The target was signal peptidase I from an FCB group bacterium, possibly a single domain of the protein. The site on it consisted mostly of loops and mixed aromatic side chains with prolines and acidic residues.

Target sequence: MPGGGAATTLGRYKTIGWIVLIALATRLFVLQTYRMPSASMEDSILVGDYLLAFTLSYGPFIPATNIRLPGFGSPKSGDAVVVRFPHDTEREILKRCMAGPGQTVEIRNKILYLDGKRTVDPKKSKYIDPRVLPKESPDGVRDNYGPVTIPPGHYFVIGDNRDNSDDSRFWGFVQEHDIVAKPSLVYFSWEPDPESPVYEGPGSMPAILAYNVAHFFQLVRWDRIGTVIE

Starting nanobody (VHH): QVQLQESGGGLVQPGGSLRLSCAASGSLSEYSPVGWYRQAPGKQREPVAISAPYLPETYAEPVKGRFTISRDNAQNKVYLQMNSLKPEDTAVYYCWLRRPGSRPDSWGQGTQVTVSS

Backbone model:
Amino acid sequence: MPGGGAATTLGRYKTIGWIVLIALATRLFVLQTYRMPSASMEDSILVGDYLLAFTLSYGPFIPATNIRLPGFGSPKSGDAVVVRFPHDTEREILKRCMAGPGQTVEIRNKILYLDGKRTVDPKKSKYIDPRVLPKESPDGVRDNYGPVTIPPGHYFVIGDNRDNSDDSRFWGFVQEHDIVAKPSLVYFSWEPDPESPVYEGPGSMPAILAYNVAHFFQLVRWDRIGTVIE
Amino acid sequence: QVQLQESGGGLVQPGGSLRLSCAASGSLSEYSPVGWYRQAPGKQREPVAISAPYLPETYAEPVKGRFTISRDNAQNKVYLQMNSLKPEDTAVYYCWLRRPGSRPDSWGQGTQVTVSS
């Protein structure tokens, strides 16, 4: 009964074709991945966390264009967000949106106020520097900011690691167009290891791979996998 | 990589005025904050004046009321107006810019300001 192989093979190619098309459509229009390279969102999101972030939340872009398709809504206070700036489309940052258009933001001695009301800090946020910088100093906006009313279409983003984050306190508001995805889930996490071989070009790759293979179960942070980003 | 070129430094008597200018090779509108730092002989580089979007300009305490920072996005220039200069203001003055979300900071080569009788 060997005569059915050609029809069955064609059906497999159609199934594979649909799987590839659906995977590509998902990657282009529904979600992206994000690796957390910095400590600015500790302890909510740790260095070495790999995240799923939904582009569909705010609306994906048509590839190779600046045309944005509709999403489920706009960024809300408390959302973690991925930001892609126009001047560096290969670099994305992750911060927490704490305020949006028309709200007045003020920080007094590290305490964030919105429209005159003290906010509740994110659950795993932290302050690592016991100093409160004076408002009058050039770096004082870290601890004393505003009051300032957020213009239309703009958002205030701030790291959960409040004393170790370069964010809207220092460089201003983020446009809605630049907020590209909402992170939701840690799907993988790799513990930084200071004894790991350092990348110094293609010739260093065999040592890096050998080290990572040898230490795989020790380097993976298994307890982080499945963490929901709030 | 942004190129920054300061100008307007020089020798001035106490009580005099200078206007420093910083020309950026790229669009100044992509930068926040922008500002000026200075480094006196034997001292650490310190901030002098910083302009950030939507916020009042900030000034180091010794220069408050005497120095004024401004920016001209159309000409891609940042200015520092220095009035009532004192011998303590003698330093190399550096232009400084930062893009939102980007590091490292951009620095100029510096311009010497000398206040001497």

Residues are numbered sequentially along each chain, not by an antibody scheme. All structures and binding outcomes here came from computational prediction, not measurement. Each trial mutated the incumbent, the best design up to that point.

## Trial 1: R99Q, P104E and D105T

Together, the CDR3 mutations R99Q, P104E and D105T were predicted to be beneficial. Binder position 99 lost its contact with target H87, position 104 stayed unengaged, and T105 packed against target P138, where the aspartate had made no lasting contact. Threonine's methyl group suits a proline ring, but the pose also shifted, bringing framework Y37 against target S137 and P138, so no single mutation could take the credit. All three were kept.

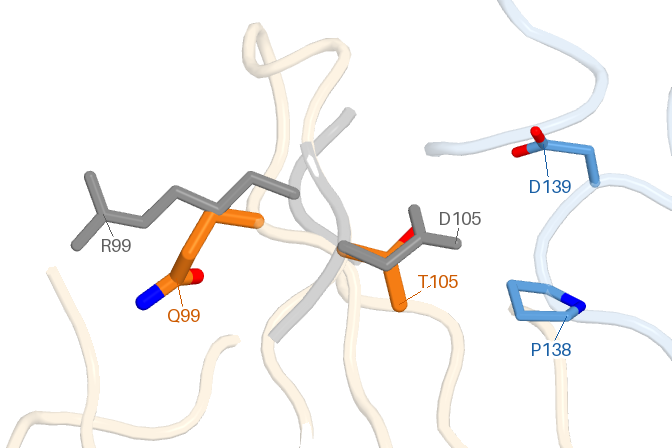
D105T and R99Q near target P138 and D139, with the old binder overlaid on the new pose (old side chains gray, new orange, target blue). Here and below, any dashes link polar atoms that lie close in one sampled model; the text follows the consensus of the predictions, so the two can differ.

## Trial 2: P33R

P33R, in CDR1, was predicted to be beneficial. The proline had rested on target F170. Arginine preserved that contact, reached target V141 and hydrogen-bonded to the target backbone at P138. Its length and polar tip probably accounted for the gain, and this design became the incumbent.

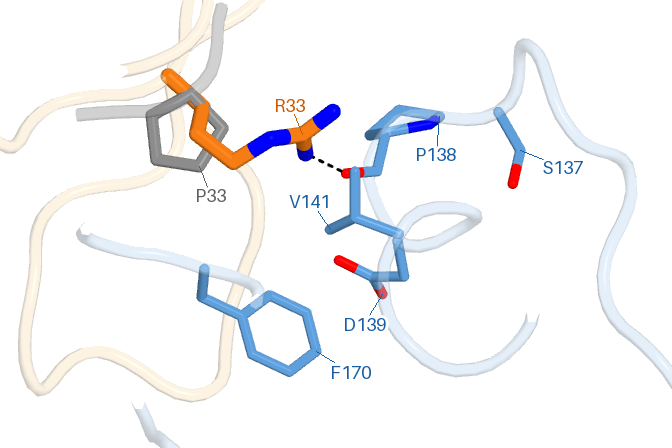
P33R among target S137, P138, D139, V141 and F170.

## Trial 3: Y31F and T58S

Pairing Y31F in CDR1 with T58S in CDR2 was predicted to be beneficial, and both were carried forward. The tyrosine had packed against target P86 and W171, whereas phenylalanine only grazed target H87, F170 and W171. Binder position 58 had no stable partner before or after. These contacts did not explain the improvement.

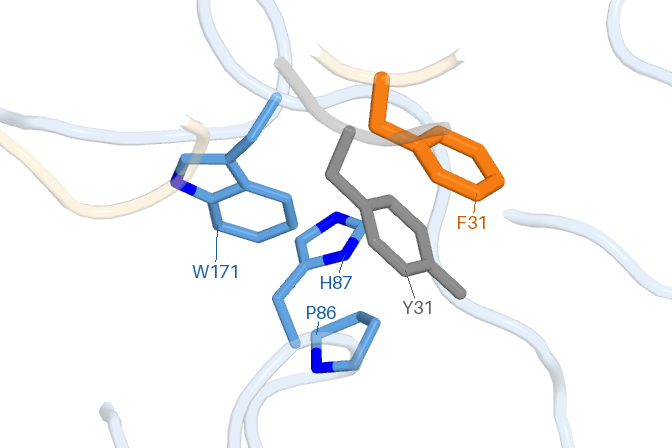
Y31F beside target P86, H87 and W171.

## Trial 4: W96Y and S102R

In CDR3, W96Y with S102R was predicted to be strongly deleterious. Tyrosine retained the packing on target P138 and added a hydrogen bond to the backbone of target E136, while binder R33 gained a salt bridge to target D139. Either residue at binder position 102 merely brushed target D166. The smaller ring may have covered the target's proline less well, but the contacts alone did not account for the loss. The incumbent stood.

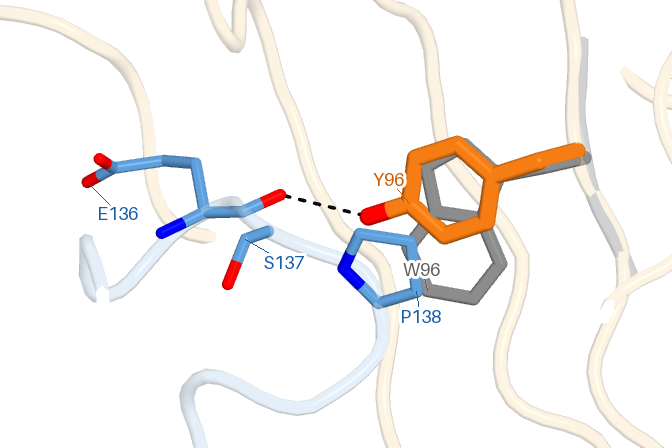
W96Y beside target E136, S137 and P138.

## Trial 5: I50Y and L55F

The CDR2 mutations I50Y and L55F were predicted to be strongly deleterious and were dropped. Binder position 50 stayed on target E136 and added V141; position 55 stayed on target Y145 but exchanged V148 for G146. Rigid rings perhaps fitted this surface less well than branched aliphatic side chains, although either mutation could have been responsible.

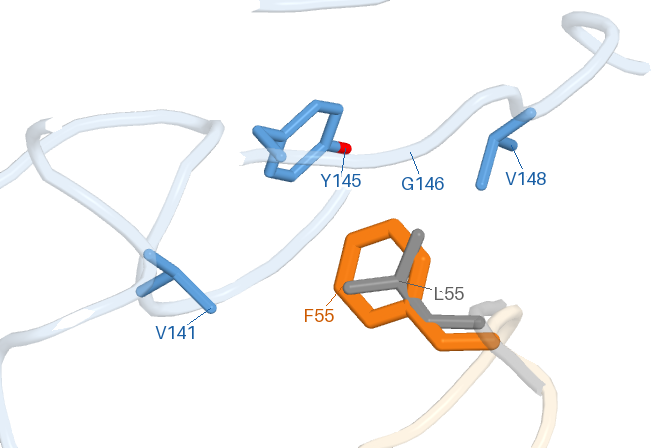
L55F among target V141, Y145, G146 and V148.

## Trial 6: R33P and Y54N

The CDR1 reversion R33P, combined with Y54N in CDR2, was predicted to be beneficial. Proline kept only the contact with target F170. The tyrosine had lain across target P151, G172 and F173, while asparagine concentrated on F173 and hydrogen-bonded to its backbone.

Elsewhere, binder S29 gained a hydrogen bond to target H87, binder R103 gained one to the backbone of target N164, and binder P53 met target F170. Since arginine had helped earlier, proline's value may have depended on its surroundings. Both mutations entered the incumbent.

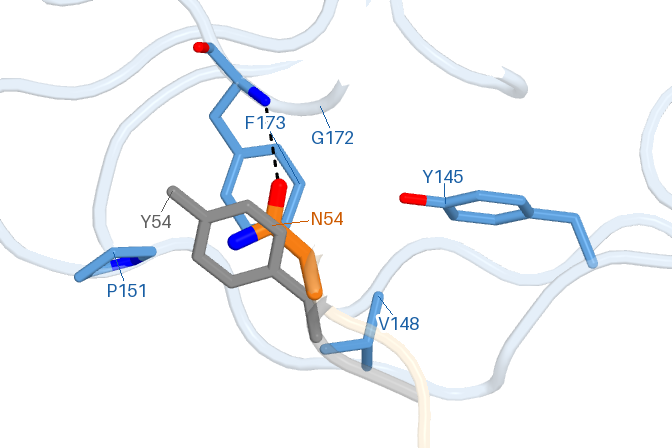
Y54N near target P151, G172 and F173.

## Trial 7: S58R and P100D

S58R in CDR2 plus P100D in CDR3 was predicted to be strongly deleterious. In the incumbent, S58 now hydrogen-bonded to target E136, and P100 lay against target F85 and H87. The variant could not be placed reliably, so its contacts were unknown. An aspartate might have been poorly suited to that aromatic patch. Neither mutation was kept.

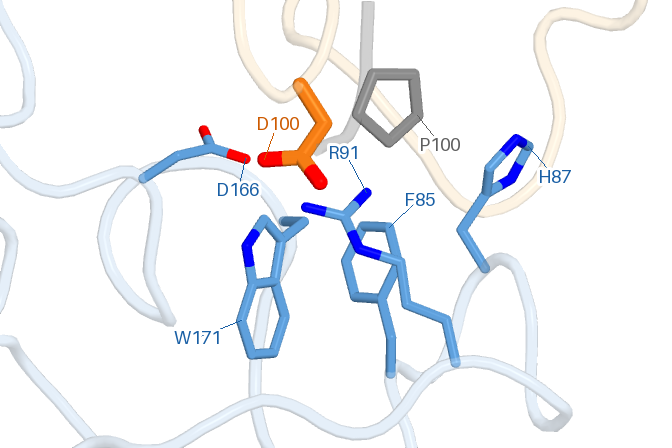
P100D overlaid on the earlier design's pose, near target F85, H87, R91, D166 and W171.

## Trial 8: N54K

On its own, N54K in CDR2 was predicted to be neutral, leaving the incumbent in place. Lysine gave up the hydrogen bond to the target backbone but packed against target G172 and F173. That bond therefore seemed dispensable, or at least replaceable by packing.

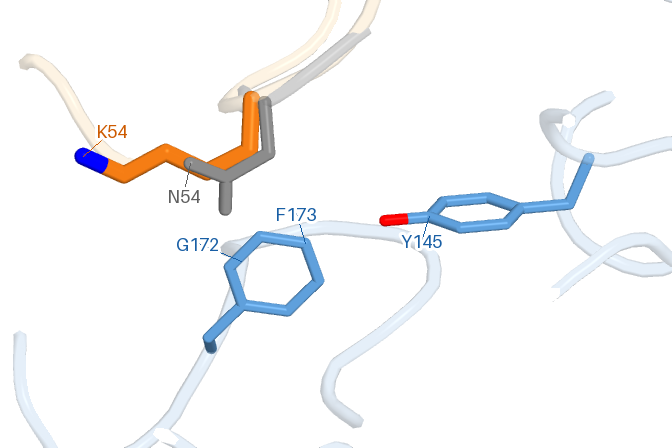
N54K near target Y145, G172 and F173.

## Trial 9: F31G and P33L

The CDR1 pair F31G and P33L was predicted to be neutral. The incumbent's F31 had by now settled against target P86, H87 and W171. Glycine left only glancing contacts, and the bond from binder S29 to target H87 disappeared. Leucine, like proline, sat on target F170. Either the ring contributed little or leucine compensated for it. The pair was not adopted.

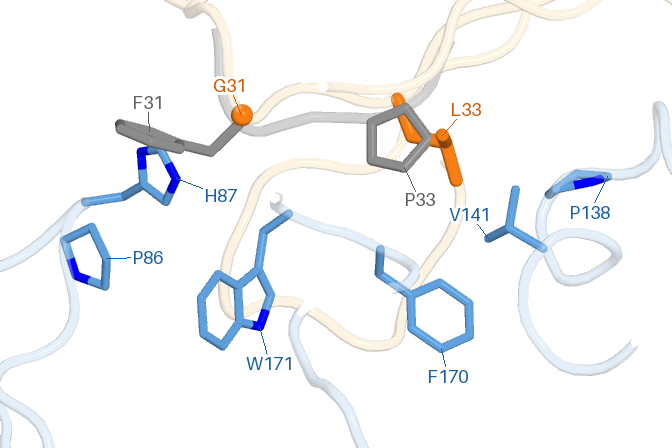
F31G and P33L near target P86, H87, F170 and W171.

## Trial 10: P100V and G101R

P100V and G101R, neighbours in CDR3, were predicted to be deleterious and were discarded. Valine kept target F85 and H87 and added W171. Arginine traded glycine's backbone hydrogen bond to target D166 for a salt bridge with target D88 and a bond to the H87 backbone. Meanwhile, CDR1 lost contacts with target P86 and H87, and binder R103 approached the like-charged target K95. These costs plausibly outweighed the gains.

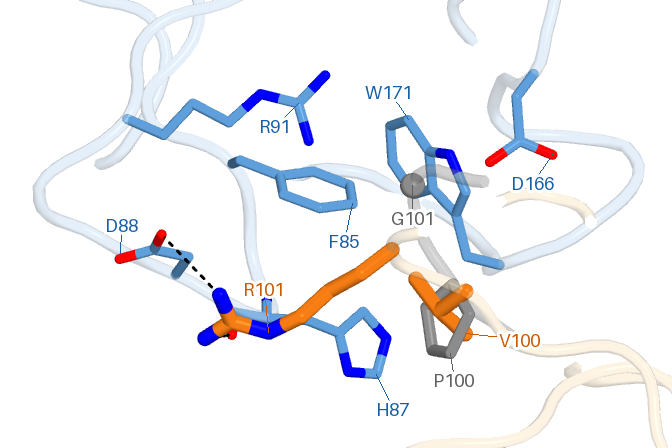
P100V and G101R among target F85, H87, D88, D166 and W171.

## Trial 11: L55E, S58D and Y59F

Combining L55E, S58D and Y59F in CDR2 was predicted to be strongly deleterious. No dependable pose emerged, so only the old contacts offered clues. Binder L55 had packed against target Y145 and V148, S58 had bonded to target E136, and Y59 had skimmed that same glutamate. Charge on a hydrophobic patch and repulsion between acids were both possible causes. The incumbent remained.

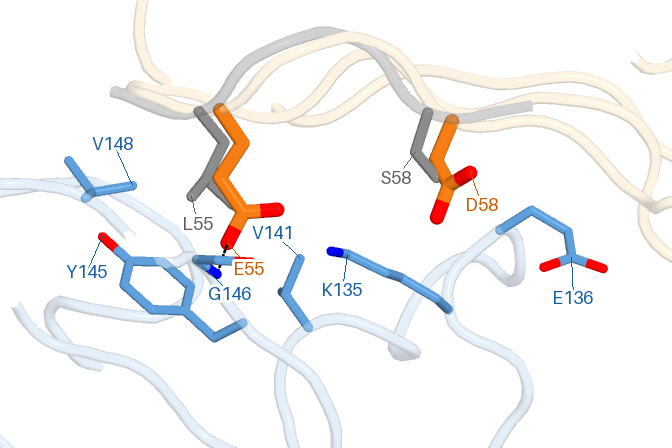
L55E and S58D with target K135, E136, Y145 and V148.

## Trial 12: F31Y

The CDR1 reversion F31Y was predicted to be neutral. Both rings packed against target P86, H87 and W171, suggesting that the hydroxyl mattered little in this setting. Phenylalanine stayed.

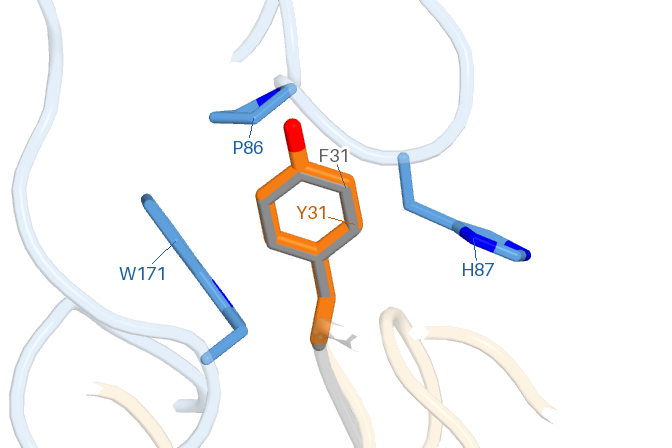
F31Y beside target P86, H87 and W171.

## Trial 13: F31L, Y59F and G101S

F31L, Y59F and G101S, one in each CDR, were together predicted to be deleterious and were not retained. Leucine kept the ring's partners, and binder position 59 still only skimmed target E136. Serine touched target F85 but lost glycine's bond to target D166, and binder S29 again let go of target H87. As in trial 10, losing a flexible glycine may have hurt, though neither trial isolated it.

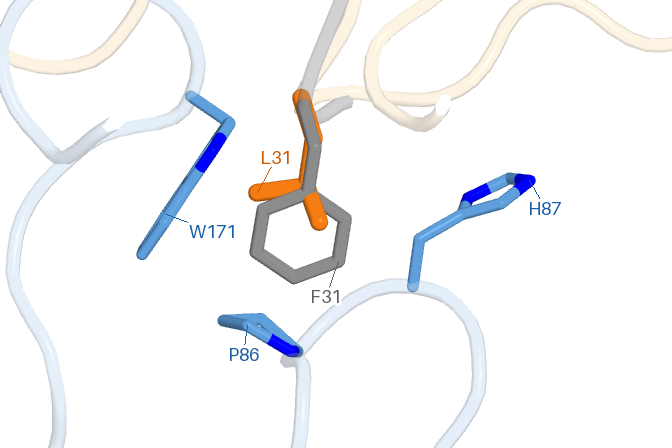
F31L beside target P86, H87 and W171.

## Trial 14: P33H and W96Y

P33H in CDR1 with W96Y in CDR3 was predicted to be strongly deleterious, so the incumbent held. Histidine left target F170 for V141 and a hydrogen bond to the P138 backbone. Tyrosine kept target P138 but lost S137. Binder P100 gained target W171, but binder S58 and T105 parted from target E136 and P138, respectively. W96Y, shared with trial 4, was the likelier cause, although it was never tested alone.

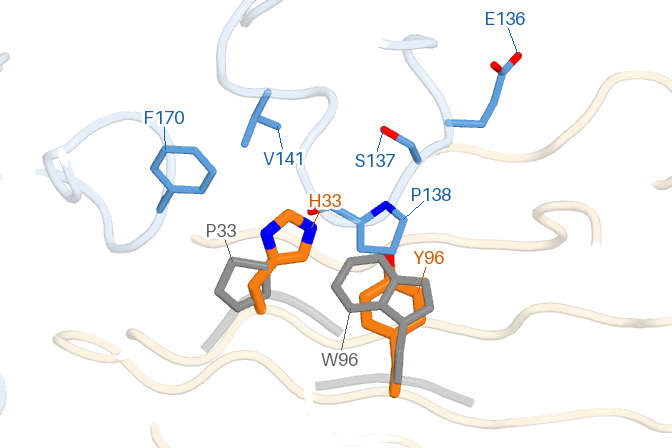
W96Y and P33H near target E136, S137, P138, V141 and F170.

## The design and its interface

The best design came from trial 6 and carried Y31F, Y54N, T58S, R99Q, P104E and D105T. It was predicted to be far better than the start, with a confidently modelled interface.

Final sequence: QVQLQESGGGLVQPGGSLRLSCAASGSLSEFSPVGWYRQAPGKQREPVAISAPNLPESYAEPVKGRFTISRDNAQNKVYLQMNSLKPEDTAVYYCWLRQPGSRETSWGQGTQVTVSS

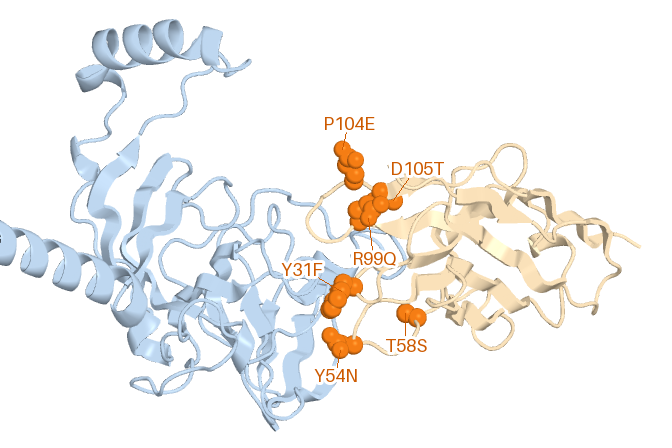
The final complex, with the target pale blue, the binder pale orange and side chains differing from the start as orange spheres.

The predictions favored a binder that surrounded target P138 with Y37, W96, T105 and W107, and met the target acids D139 and D166 with a positive R98. They also favored an aliphatic L55 on target Y145 and V148, I50 and a small polar S58 at target E136, a compact P100 on target F85 and H87, and G101 offering its backbone to target D166. Most of these preferences rested on contacts or grouped mutations. Binder positions 31, 33 and 54, facing target W171, F170 and F173, accepted more varied side chains.

The predictions disfavored combinations that shrank binder W96 to tyrosine, put aromatic rings at positions 50 and 55, introduced charge at 55, 58 or 100, or replaced G101, even when new hydrogen bonds or salt bridges appeared.